# Recognition of a DUF4183 Protein by a Helical Minibinder

The target, a DUF4183 domain-containing protein from Paenibacillaceae: MPGLPGAQGLVGPPGAQGPVGPPGEQGPPGSVPGIEIIPTVNRYFFFPDTDLDLSDPVTVPAGEFINDEGGSVTEFAGIGLTSFNNLYINGIVQPGNSYDVSHDMLFFPSQSGVLFAETPIILETIQLTAKITNG

The starting binder, 72 residues long: RYARDEEGIRAALARELRGQLYPVIEREEMTEDQAEAQLEQLLEQYRHDPFLSAVVAEVLEDFRAWRRERRQ

Predicted starting complex, target first:
């Protein structure tokens, strides 16, 4: 069924985020080098101007989206080999095989359905990054 | 595409963590004992997160194997 953490989520918000506290409060004394896995979450919003019939493939450039701060974007951040994404259409999470995401576009392969005008289409990217910190 | 299944993301993250870890050991910025201890601490920290704990456990297992083989 859906992935382990949430619907295609991962270290997603509920329960999965465990006790990763502020870096300075974890583990042994702060002088020891640390290893961290850090999630970065981005959200992008698209409201179609017209109905988009998915019987033909549809490409929505990243430039059609705005970010959480209301700003325009040219590319989606948080896309990579260690990233998850979730797509919500009218608040409903979509199966991962119904769309594809790249740095510069959201793609819907040919399928049944219509994206009605003004329907909120929300892309959430979650990228996990491993890093070593000097103690 | 970049949106992979969970197994692919886990493998990529484990590879990324190893790619960060071994160079700091080779530059002597962290000892092998310190690295193993840090991985053990991280595994305990994530013990309630099945995805992250699996990533760390894989890296720790590989690290321990790597240490043993170098002593042979």
């Amino acid at each position: 069924m859906p992935g382990l953490p949430g619907a295609q989520g991962l270290v997603g918000p509920p329960g999965a985020q465990g006790p990763v506290g502020p870096p300075g409060e974890q583990g042994p004394p702060g002088s020891v080098p640390g290893i961290e896995i850090i999630p970065t979450v981005n959200r992008y919003f698209f409201f179609p101007d017209t109905d988009l019939d998915l019987s033909d493939p549809v490409t929505v450039p990243a430039g059609e989206f705005i970010n959480d701060e209301g700003g325009s974007v040219t590319e989606f951040a948080g896309i990579g080999l260690t990233s998850f994404n979730n797509l919500y259409i009218n608040g409903i999470v979509q199966p991962g095989n119904s769309y594809d995401v790249s740095h510069d576009m959201l793609f819907f392969p040919s399928q049944s359905g219509v994206l009605f005008a003004e329907t909120p289409i929300i892309l959430e990217t979650i990228q996990l990054t491993a890093k070593i910190t000097n103690g | 595409r970049y949106a992979r299944d969970e197994e692919g993301i886990r493998a990529a993250l484990a590879r990324e963590l190893r790619g960060q870890l071994y160079p700091v050991i080779e530059r002597e910025e962290m000892t092998e004992d310190q690295a193993e201890a840090q991985l053990e601490q991280l595994l305990e920290q994530y013990r309630h997160d099945p995805f992250l704990s699996a990533v760390v456990a894989e890296v720790l297992e590989d690290f321990r194997a790597w240490r043993r083989e170098r002593r042979q």

The site is largely nonpolar. The target's strands present Ile35, Ile37, Phe84, Leu128, Ala130 and Ile132, and its loops add Pro33, Leu81 and Thr82. The binder's first helix runs from target Phe84 to Ile132, its second lies against target Pro33 and Ile35, and its third reaches target Ile37 and Leu128.

Everything here is computed rather than measured, with each verdict on binding drawn from the interface of a predicted structure. Each round makes one or two substitutions in the parent, the best design so far. Residues belong to the binder unless marked as the target's.

## The surface around target Ile35 and Ile37

Round 1 pairs Leu39Phe with Gln41Ser in the second helix, where Leu39 rests against target Ile35 and Gln41 grazes target Gly27. The variant comes out behind in the prediction. Phe39 still meets target Ile35, Ser41 has no lasting partner, and the binder shifts, parting Glu16 from target Ala130. The larger ring may fit less well, but its effect cannot be separated from the serine's.

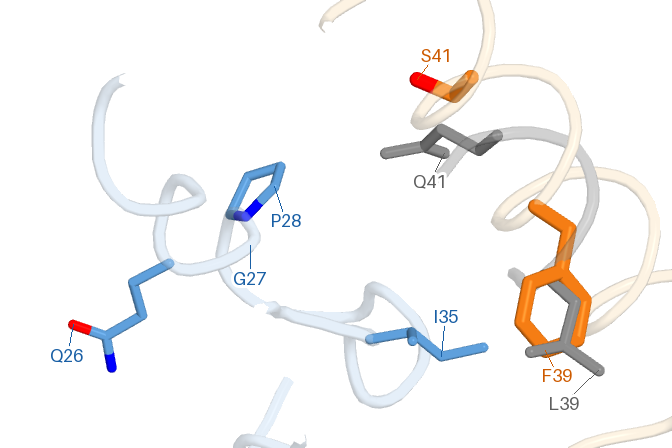
Leu39Phe and Gln41Ser near target Gly27 and Ile35, with old side chains gray, new ones orange and target residues blue. These views use one predicted model apiece and draw its polar contacts as dashes; the text counts only contacts that most of the models share.

Round 2 combines Leu17Phe in the first helix with Tyr46His in the second. Leu17 touches target Ile35 and Ala130, while Tyr46 touches target Val20 and Ile37. The prediction puts this pair far behind, with no reliable placement of the binder. A ring at position 17 might crowd the space between two target strands, though either substitution could be responsible.

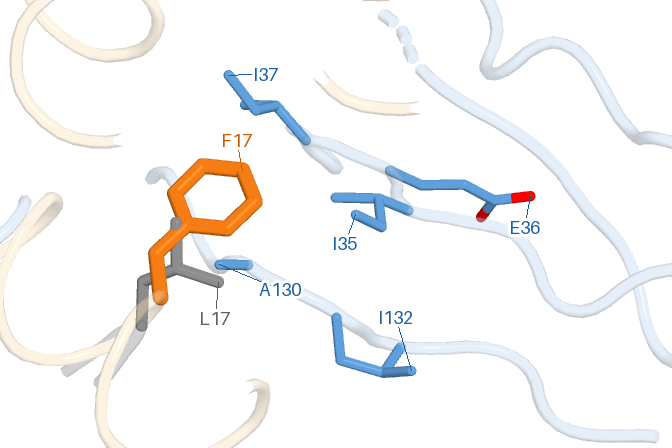
Leu17Phe among target Ile35, Ile37, Ala130 and Ile132.

In round 3, Gln38Val replaces a second-helix residue that lies against target Val32, Pro33 and Ile35 and hydrogen-bonds to that proline's backbone. It comes out far behind in the prediction, and the binding arrangement becomes uncertain. Valine probably lacks the necessary reach, its side chain cannot form hydrogen bonds, and its branching near the backbone suits helices poorly.

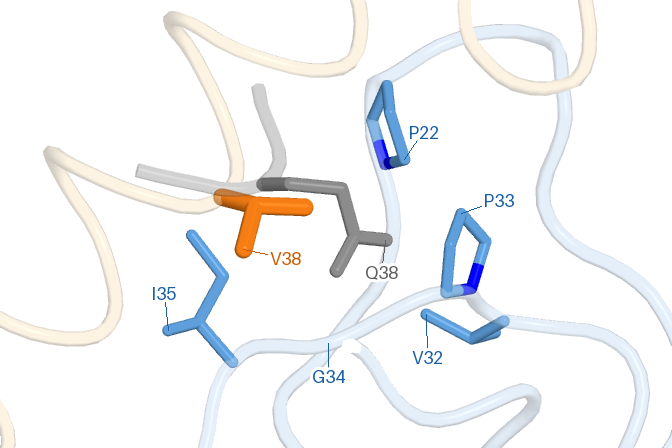
Gln38Val beside target Val32, Pro33 and Ile35.

Round 4 makes Leu13Glu in the first helix, where the leucine nestles among target Ile37, Thr82, Leu128 and Thr129. The design falls far behind in the prediction, and no dependable complex emerges. The likely cost is stripping water from a carboxylate in a mostly nonpolar hollow.

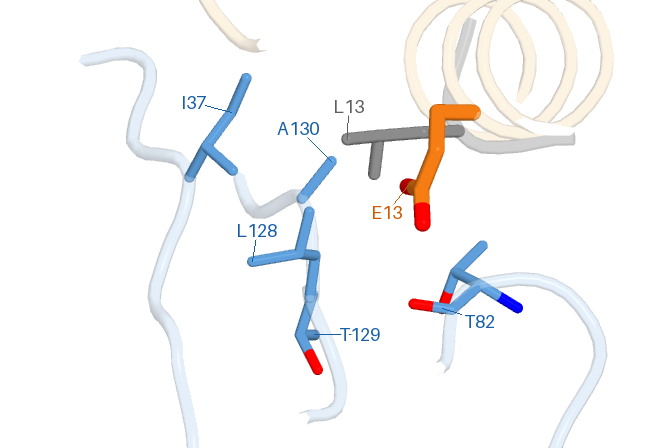
Leu13Glu laid onto the parent's pose, with target Ile37, Thr82 and Leu128.

Leu52Met, in round 5, alters a third-helix contact with target Val11 and Ile37. It comes out behind in the prediction. Methionine keeps only the second of these partners, and Tyr46 loses its own contact with target Ile37. Compact, branched leucine may support this corner better than a flexible chain does.

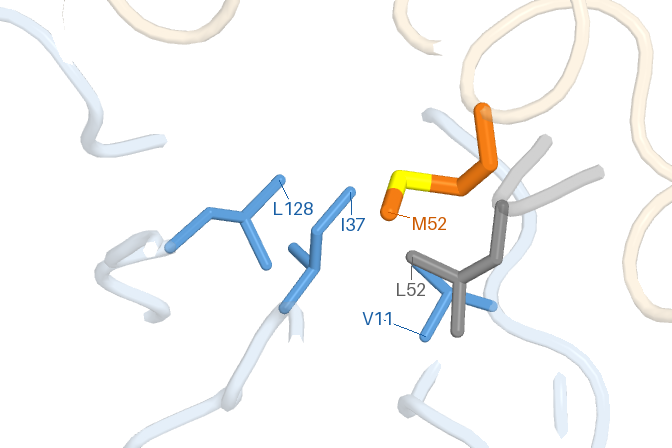
Leu52Met near target Val11, Ile37 and Leu128.

Round 6 tries Leu13Lys, again replacing the leucine surrounded by target Ile37, Thr82, Leu128 and Thr129. The prediction leaves it far behind and cannot place the binder with confidence. Since both charges fare badly, the hollow seems to call for a nonpolar occupant.

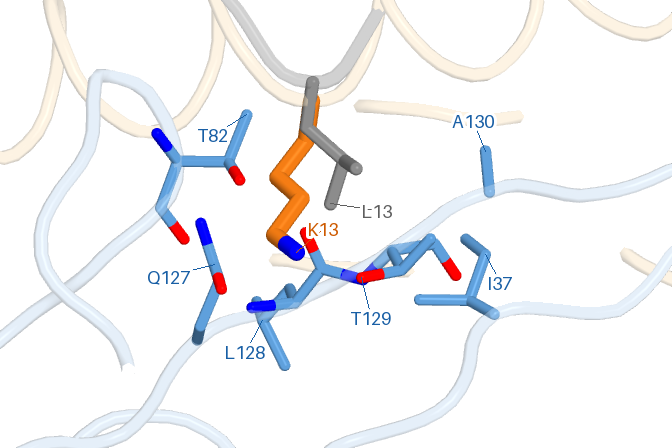
Leu13Lys laid onto the parent's pose, with target Ile37, Thr82, Leu128 and Thr129.

Round 7 introduces Gln41Arg at the second-helix position that only brushes target Gly27. This variant comes out ahead in the prediction and becomes the parent. The binder shifts, Arg41 hydrogen-bonds to the backbone of target Ile35, and Leu52 leaves target Val11. Arginine's length plausibly brings a hydrogen-bond donor to a strand that glutamine does not reach.

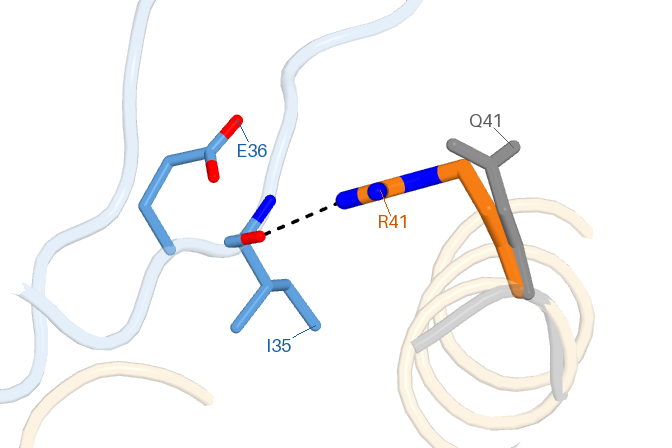
Gln41Arg beside target Ile35 and Glu36.

## The framework behind the contact face

Round 8 joins Tyr22Pro in the first helix to Val55Ala in the third. Neither original residue keeps a contact with the target. The pair comes out far behind in the prediction. The new residues also make no lasting contact, and the shifted binder even gains some elsewhere, so contacts do not explain the result. Proline may disrupt its helix, or alanine may loosen the binder's internal packing.

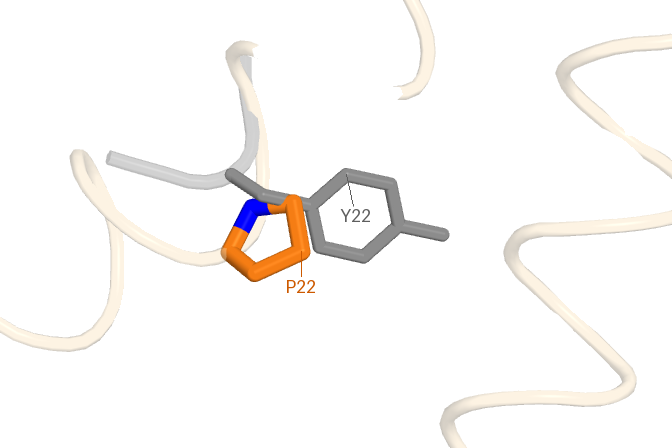
Tyr22Pro, with no target residue close enough to draw.

In round 9, Glu32Asp and Glu58Leu change residues of the second and third helices that have no regular target partner. The prediction places the variant far behind. Neither replacement engages the target, but the binder moves: Leu13 loses target Ile37, and Gln38 loses the hydrogen bond it now makes to the backbone of target Ile35. New bonds from Gln20 to the target backbone apparently fail to offset these indirect losses.

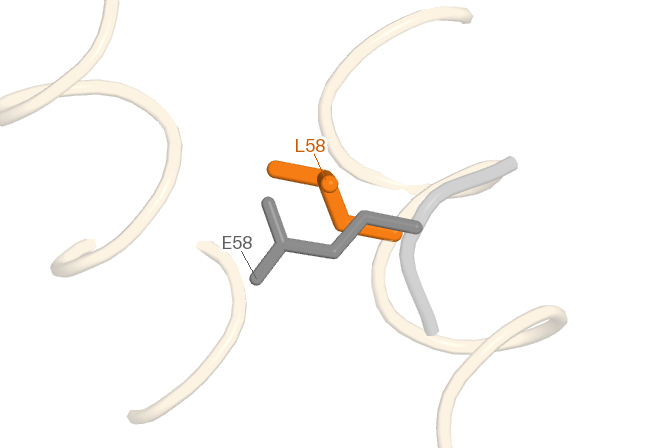
Glu58Leu, with no target residue within drawing distance.

Round 10 makes Thr31Leu in the loop between the first two helices, where threonine has no persistent target contact. It comes out about level in the prediction, and the parent is retained. Leucine finds no partner either, which may explain the indifference. The pose shifts and Arg4 gains a salt bridge to target Asp100, without evident net benefit.

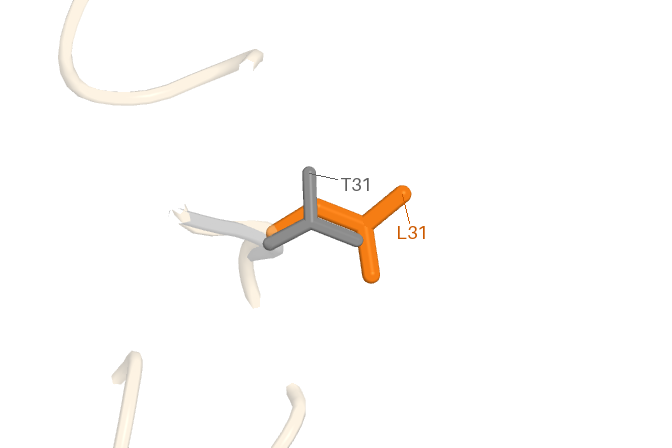
Thr31Leu, with no target residue near enough to show.

## The contact faces of the first two helices

Round 11 couples Ala12Leu with Glu58Tyr. Ala12, in the first helix, sits against target Leu81, whereas Glu58 has no stable target contact. The variant lands far behind in the prediction, without a trustworthy pose. Leucine may be too bulky for this close approach, but both variants that replace Glu58 fare badly, so the glutamate may matter too.

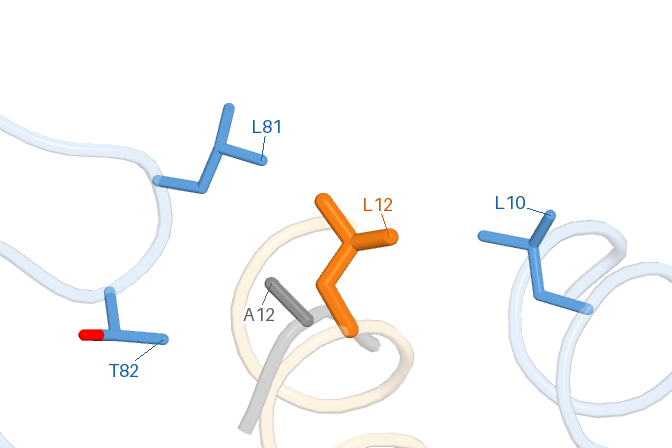
Ala12Leu laid onto the parent's pose, near target Leu10, Leu81 and Thr82.

Gln20Gly and Gln38Phe arrive together in round 12. Gln20, in the first helix, covers target Ala130 and Ile132, while Gln38 touches target Ile35 and bonds to its backbone. They come out far behind in the prediction, leaving the complex ill defined. Glycine removes a contacting side chain and may weaken the helix. Phenylalanine, like valine before it, cannot supply the side-chain hydrogen bond at position 38.

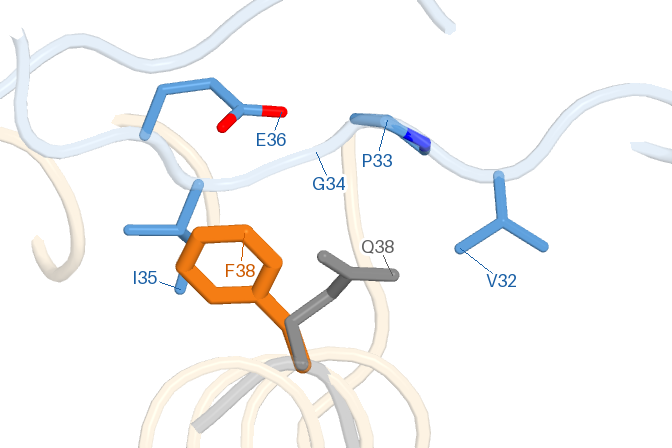
Gln38Phe laid onto the parent's pose, along target Val32 to Glu36.

Round 13 pairs Glu26Asp, at a first-helix position with no settled target contact, with Tyr46Met, where the ring leans on target Ile37. The result is behind the parent in the prediction. The binder shifts, and neither new residue holds a target contact. Losing the ring's packing is a plausible cause, although aspartate also favors helices less than glutamate does.

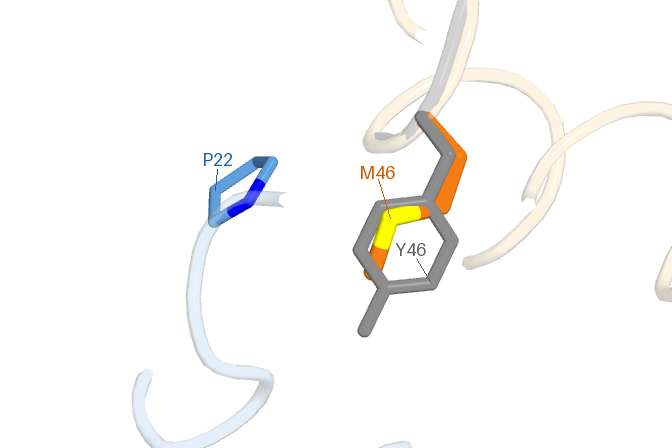
Tyr46Met near target Pro22.

In round 14, Leu17Asn replaces a first-helix leucine that contacts target Ala130 in this parent. It comes out far behind in the prediction, with no convincing docked arrangement. A short polar amide is probably a poor match for the nonpolar surface here. This single substitution shows that position 17 matters in its own right.

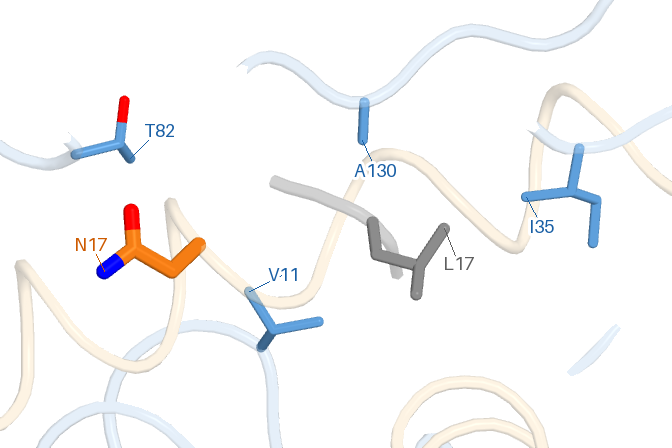
Leu17Asn laid onto the parent's pose, with target Ile35, Thr82 and Ala130.

## The margins of the site

Round 15 combines Arg4Gln in the N-terminal loop with Ala35Met in the second helix. The original residues just skim target Asn85 and Ile35, respectively. The prediction puts the pair far behind. Gln4 meets target Phe84 and hydrogen-bonds to both the backbone and side chain of target Asn85, while Met35 remains marginal. In the shifted pose, however, Gln38 loses its bond to the backbone of target Ile35. As in round 9, that loss may outweigh new bonds elsewhere.

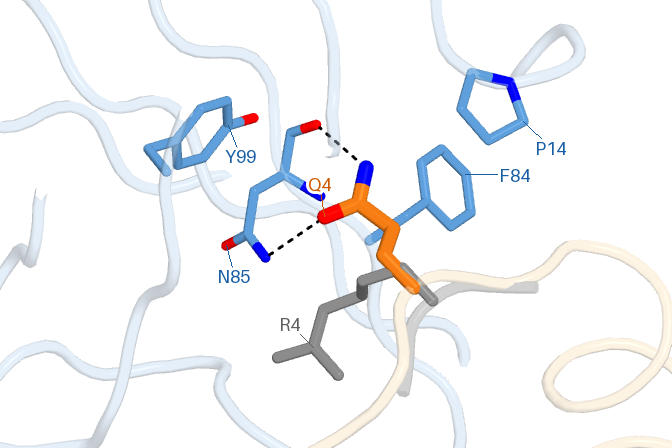
Arg4Gln near target Phe84, Asn85 and Tyr99.

Round 16 brings together Val24Met in the first helix and Tyr46His in the second. The valine touches target Ile132, and the tyrosine target Ile37. The variant comes out ahead in the prediction, and both substitutions pass into the parent.

Met24 spans target Pro33 and Ile132, while His46 only grazes target Ile37. As the binder resettles, Leu17 gains target Ile35 and Ile37, Glu16 bonds to the backbone of target Ala130, and the N-terminus releases target Ile79 and Asp100. Methionine's reach may help, though neither substitution is tested alone. Histidine's acceptance here suggests that Leu17Phe is the greater burden in round 2.

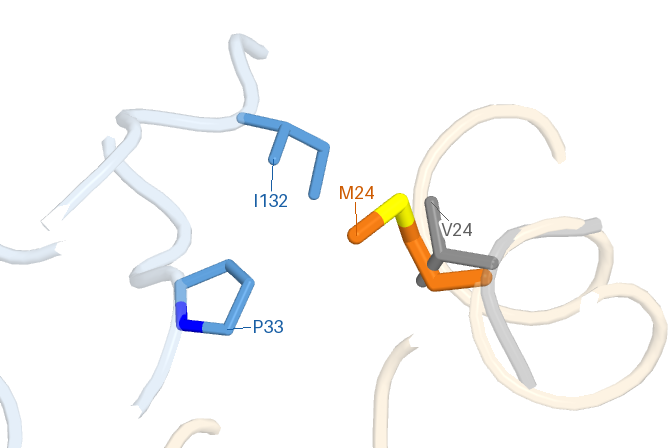
Val24Met with target Pro33 and Ile132.

Round 17 makes Tyr22Arg, at a first-helix position lacking any sustained target contact. It falls behind in the prediction. The pose shifts, but arginine finds no lasting partner, so the contacts offer no explanation. Together with round 8, this hints that tyrosine supports the binder's own structure.

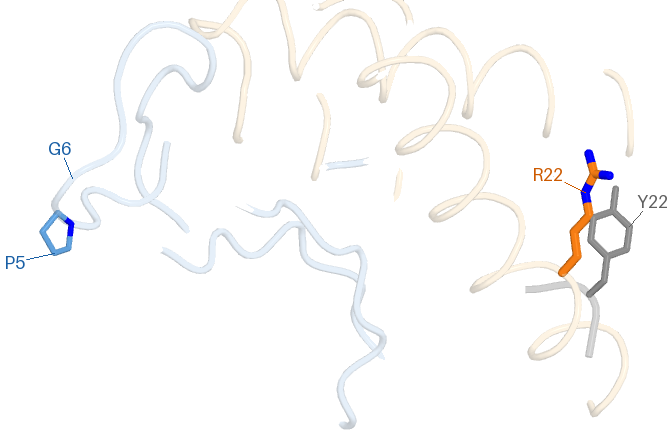
Tyr22Arg near target Pro5 and Gly6.

In round 18, Glu29Trp and Met30Ile alter the loop after the first helix, where Glu29 brushes target Pro33 and Met30 rests against it. The pair comes out far behind in the prediction, and the binder's position is unresolved. A bulky indole or a branched isoleucine could each spoil the loop's fit around the proline.

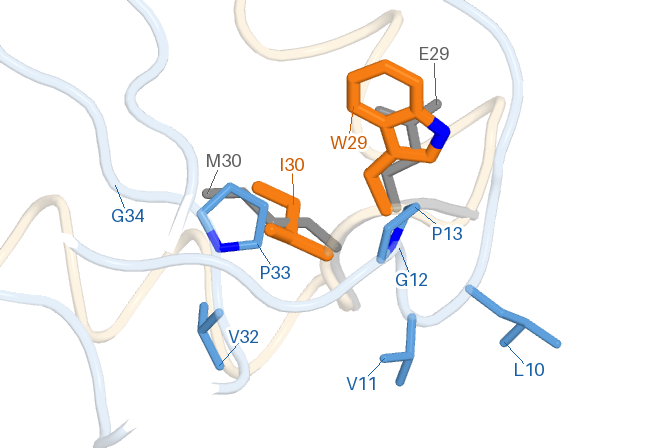
Glu29Trp and Met30Ile laid onto the parent's pose, near target Val32, Pro33 and Gly34.

Round 19 combines Arg1Gln with Ile9Leu. The terminal arginine has no steady partner in this parent, while Ile9, in the first helix, touches target Thr82, Ser83 and Phe84. The prediction puts the variant ahead, and it becomes the parent.

Leu9 lies against target Leu4, Thr82 and Phe84, and Gln1 skims target Ile79 to Leu81. In the adjusted pose, Tyr2 meets target Ile79 and Asn85 and bonds to the backbone of target Val101, while Gln34 leaves target Val32. A better-seated N-terminus may explain the gain, but the credit belongs to the pair.

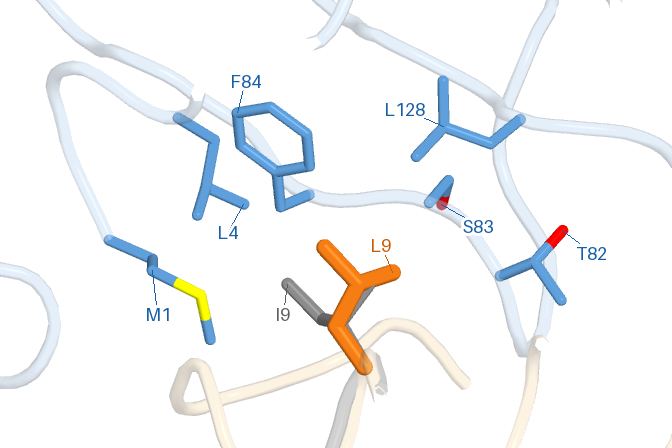
Ile9Leu among target Leu4, Thr82 and Phe84.

## The interface as a whole

The best design carries Arg1Gln, Ile9Leu, Val24Met, Gln41Arg and Tyr46His. It comes out far ahead of the start in the prediction, with a confidently modelled interface.

Its sequence: QYARDEEGLRAALARELRGQLYPMIEREEMTEDQAEAQLERLLEQHRHDPFLSAVVAEVLEDFRAWRRERRQ

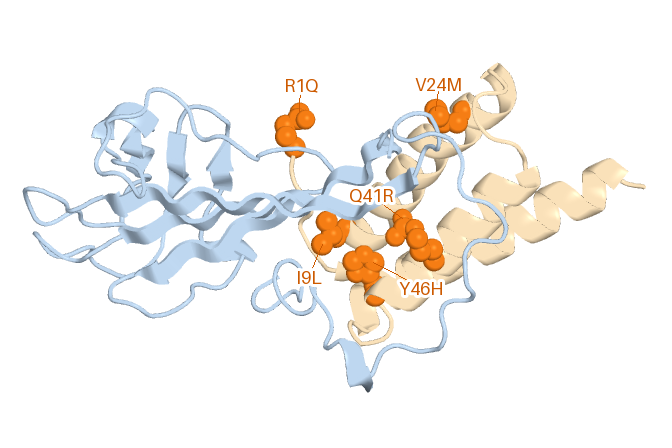
The final complex, with the target pale blue, the binder pale orange and side chains that differ from the start as orange spheres.

The predictions favor a nonpolar stripe along the first helix. Leu13 covers target Ile37, Thr82 and Leu128, and Leu17 covers target Ile35, Ile37 and Ala130, with single substitutions supporting both. Leu9 and Met24 extend the stripe to target Phe84 at one end and target Pro33 and Ile132 at the other, though their evidence comes from pairs. In the third helix, leucine is preferred to methionine at position 52.

Alongside this stripe, the predictions favor long hydrogen-bond donors in the second helix. Gln38 and Arg41 both bond to the backbone of target Ile35, and Arg41 also forms a salt bridge with target Glu36. At the N-terminus, Tyr2 and Ala3 bond to the backbone of target Val101 and Ser83, respectively, and Arg4 pairs with target Asp100.

The predictions disfavor charge at position 13, a small polar residue at 17 and loss of the donor at 38. Paired substitutions warn less firmly against extra bulk at 12 or 17, proline or glycine in the first helix, and reshaping the loop at 29 and 30. Even Tyr22 and Glu58, which have no steady target contact, appear best left in place.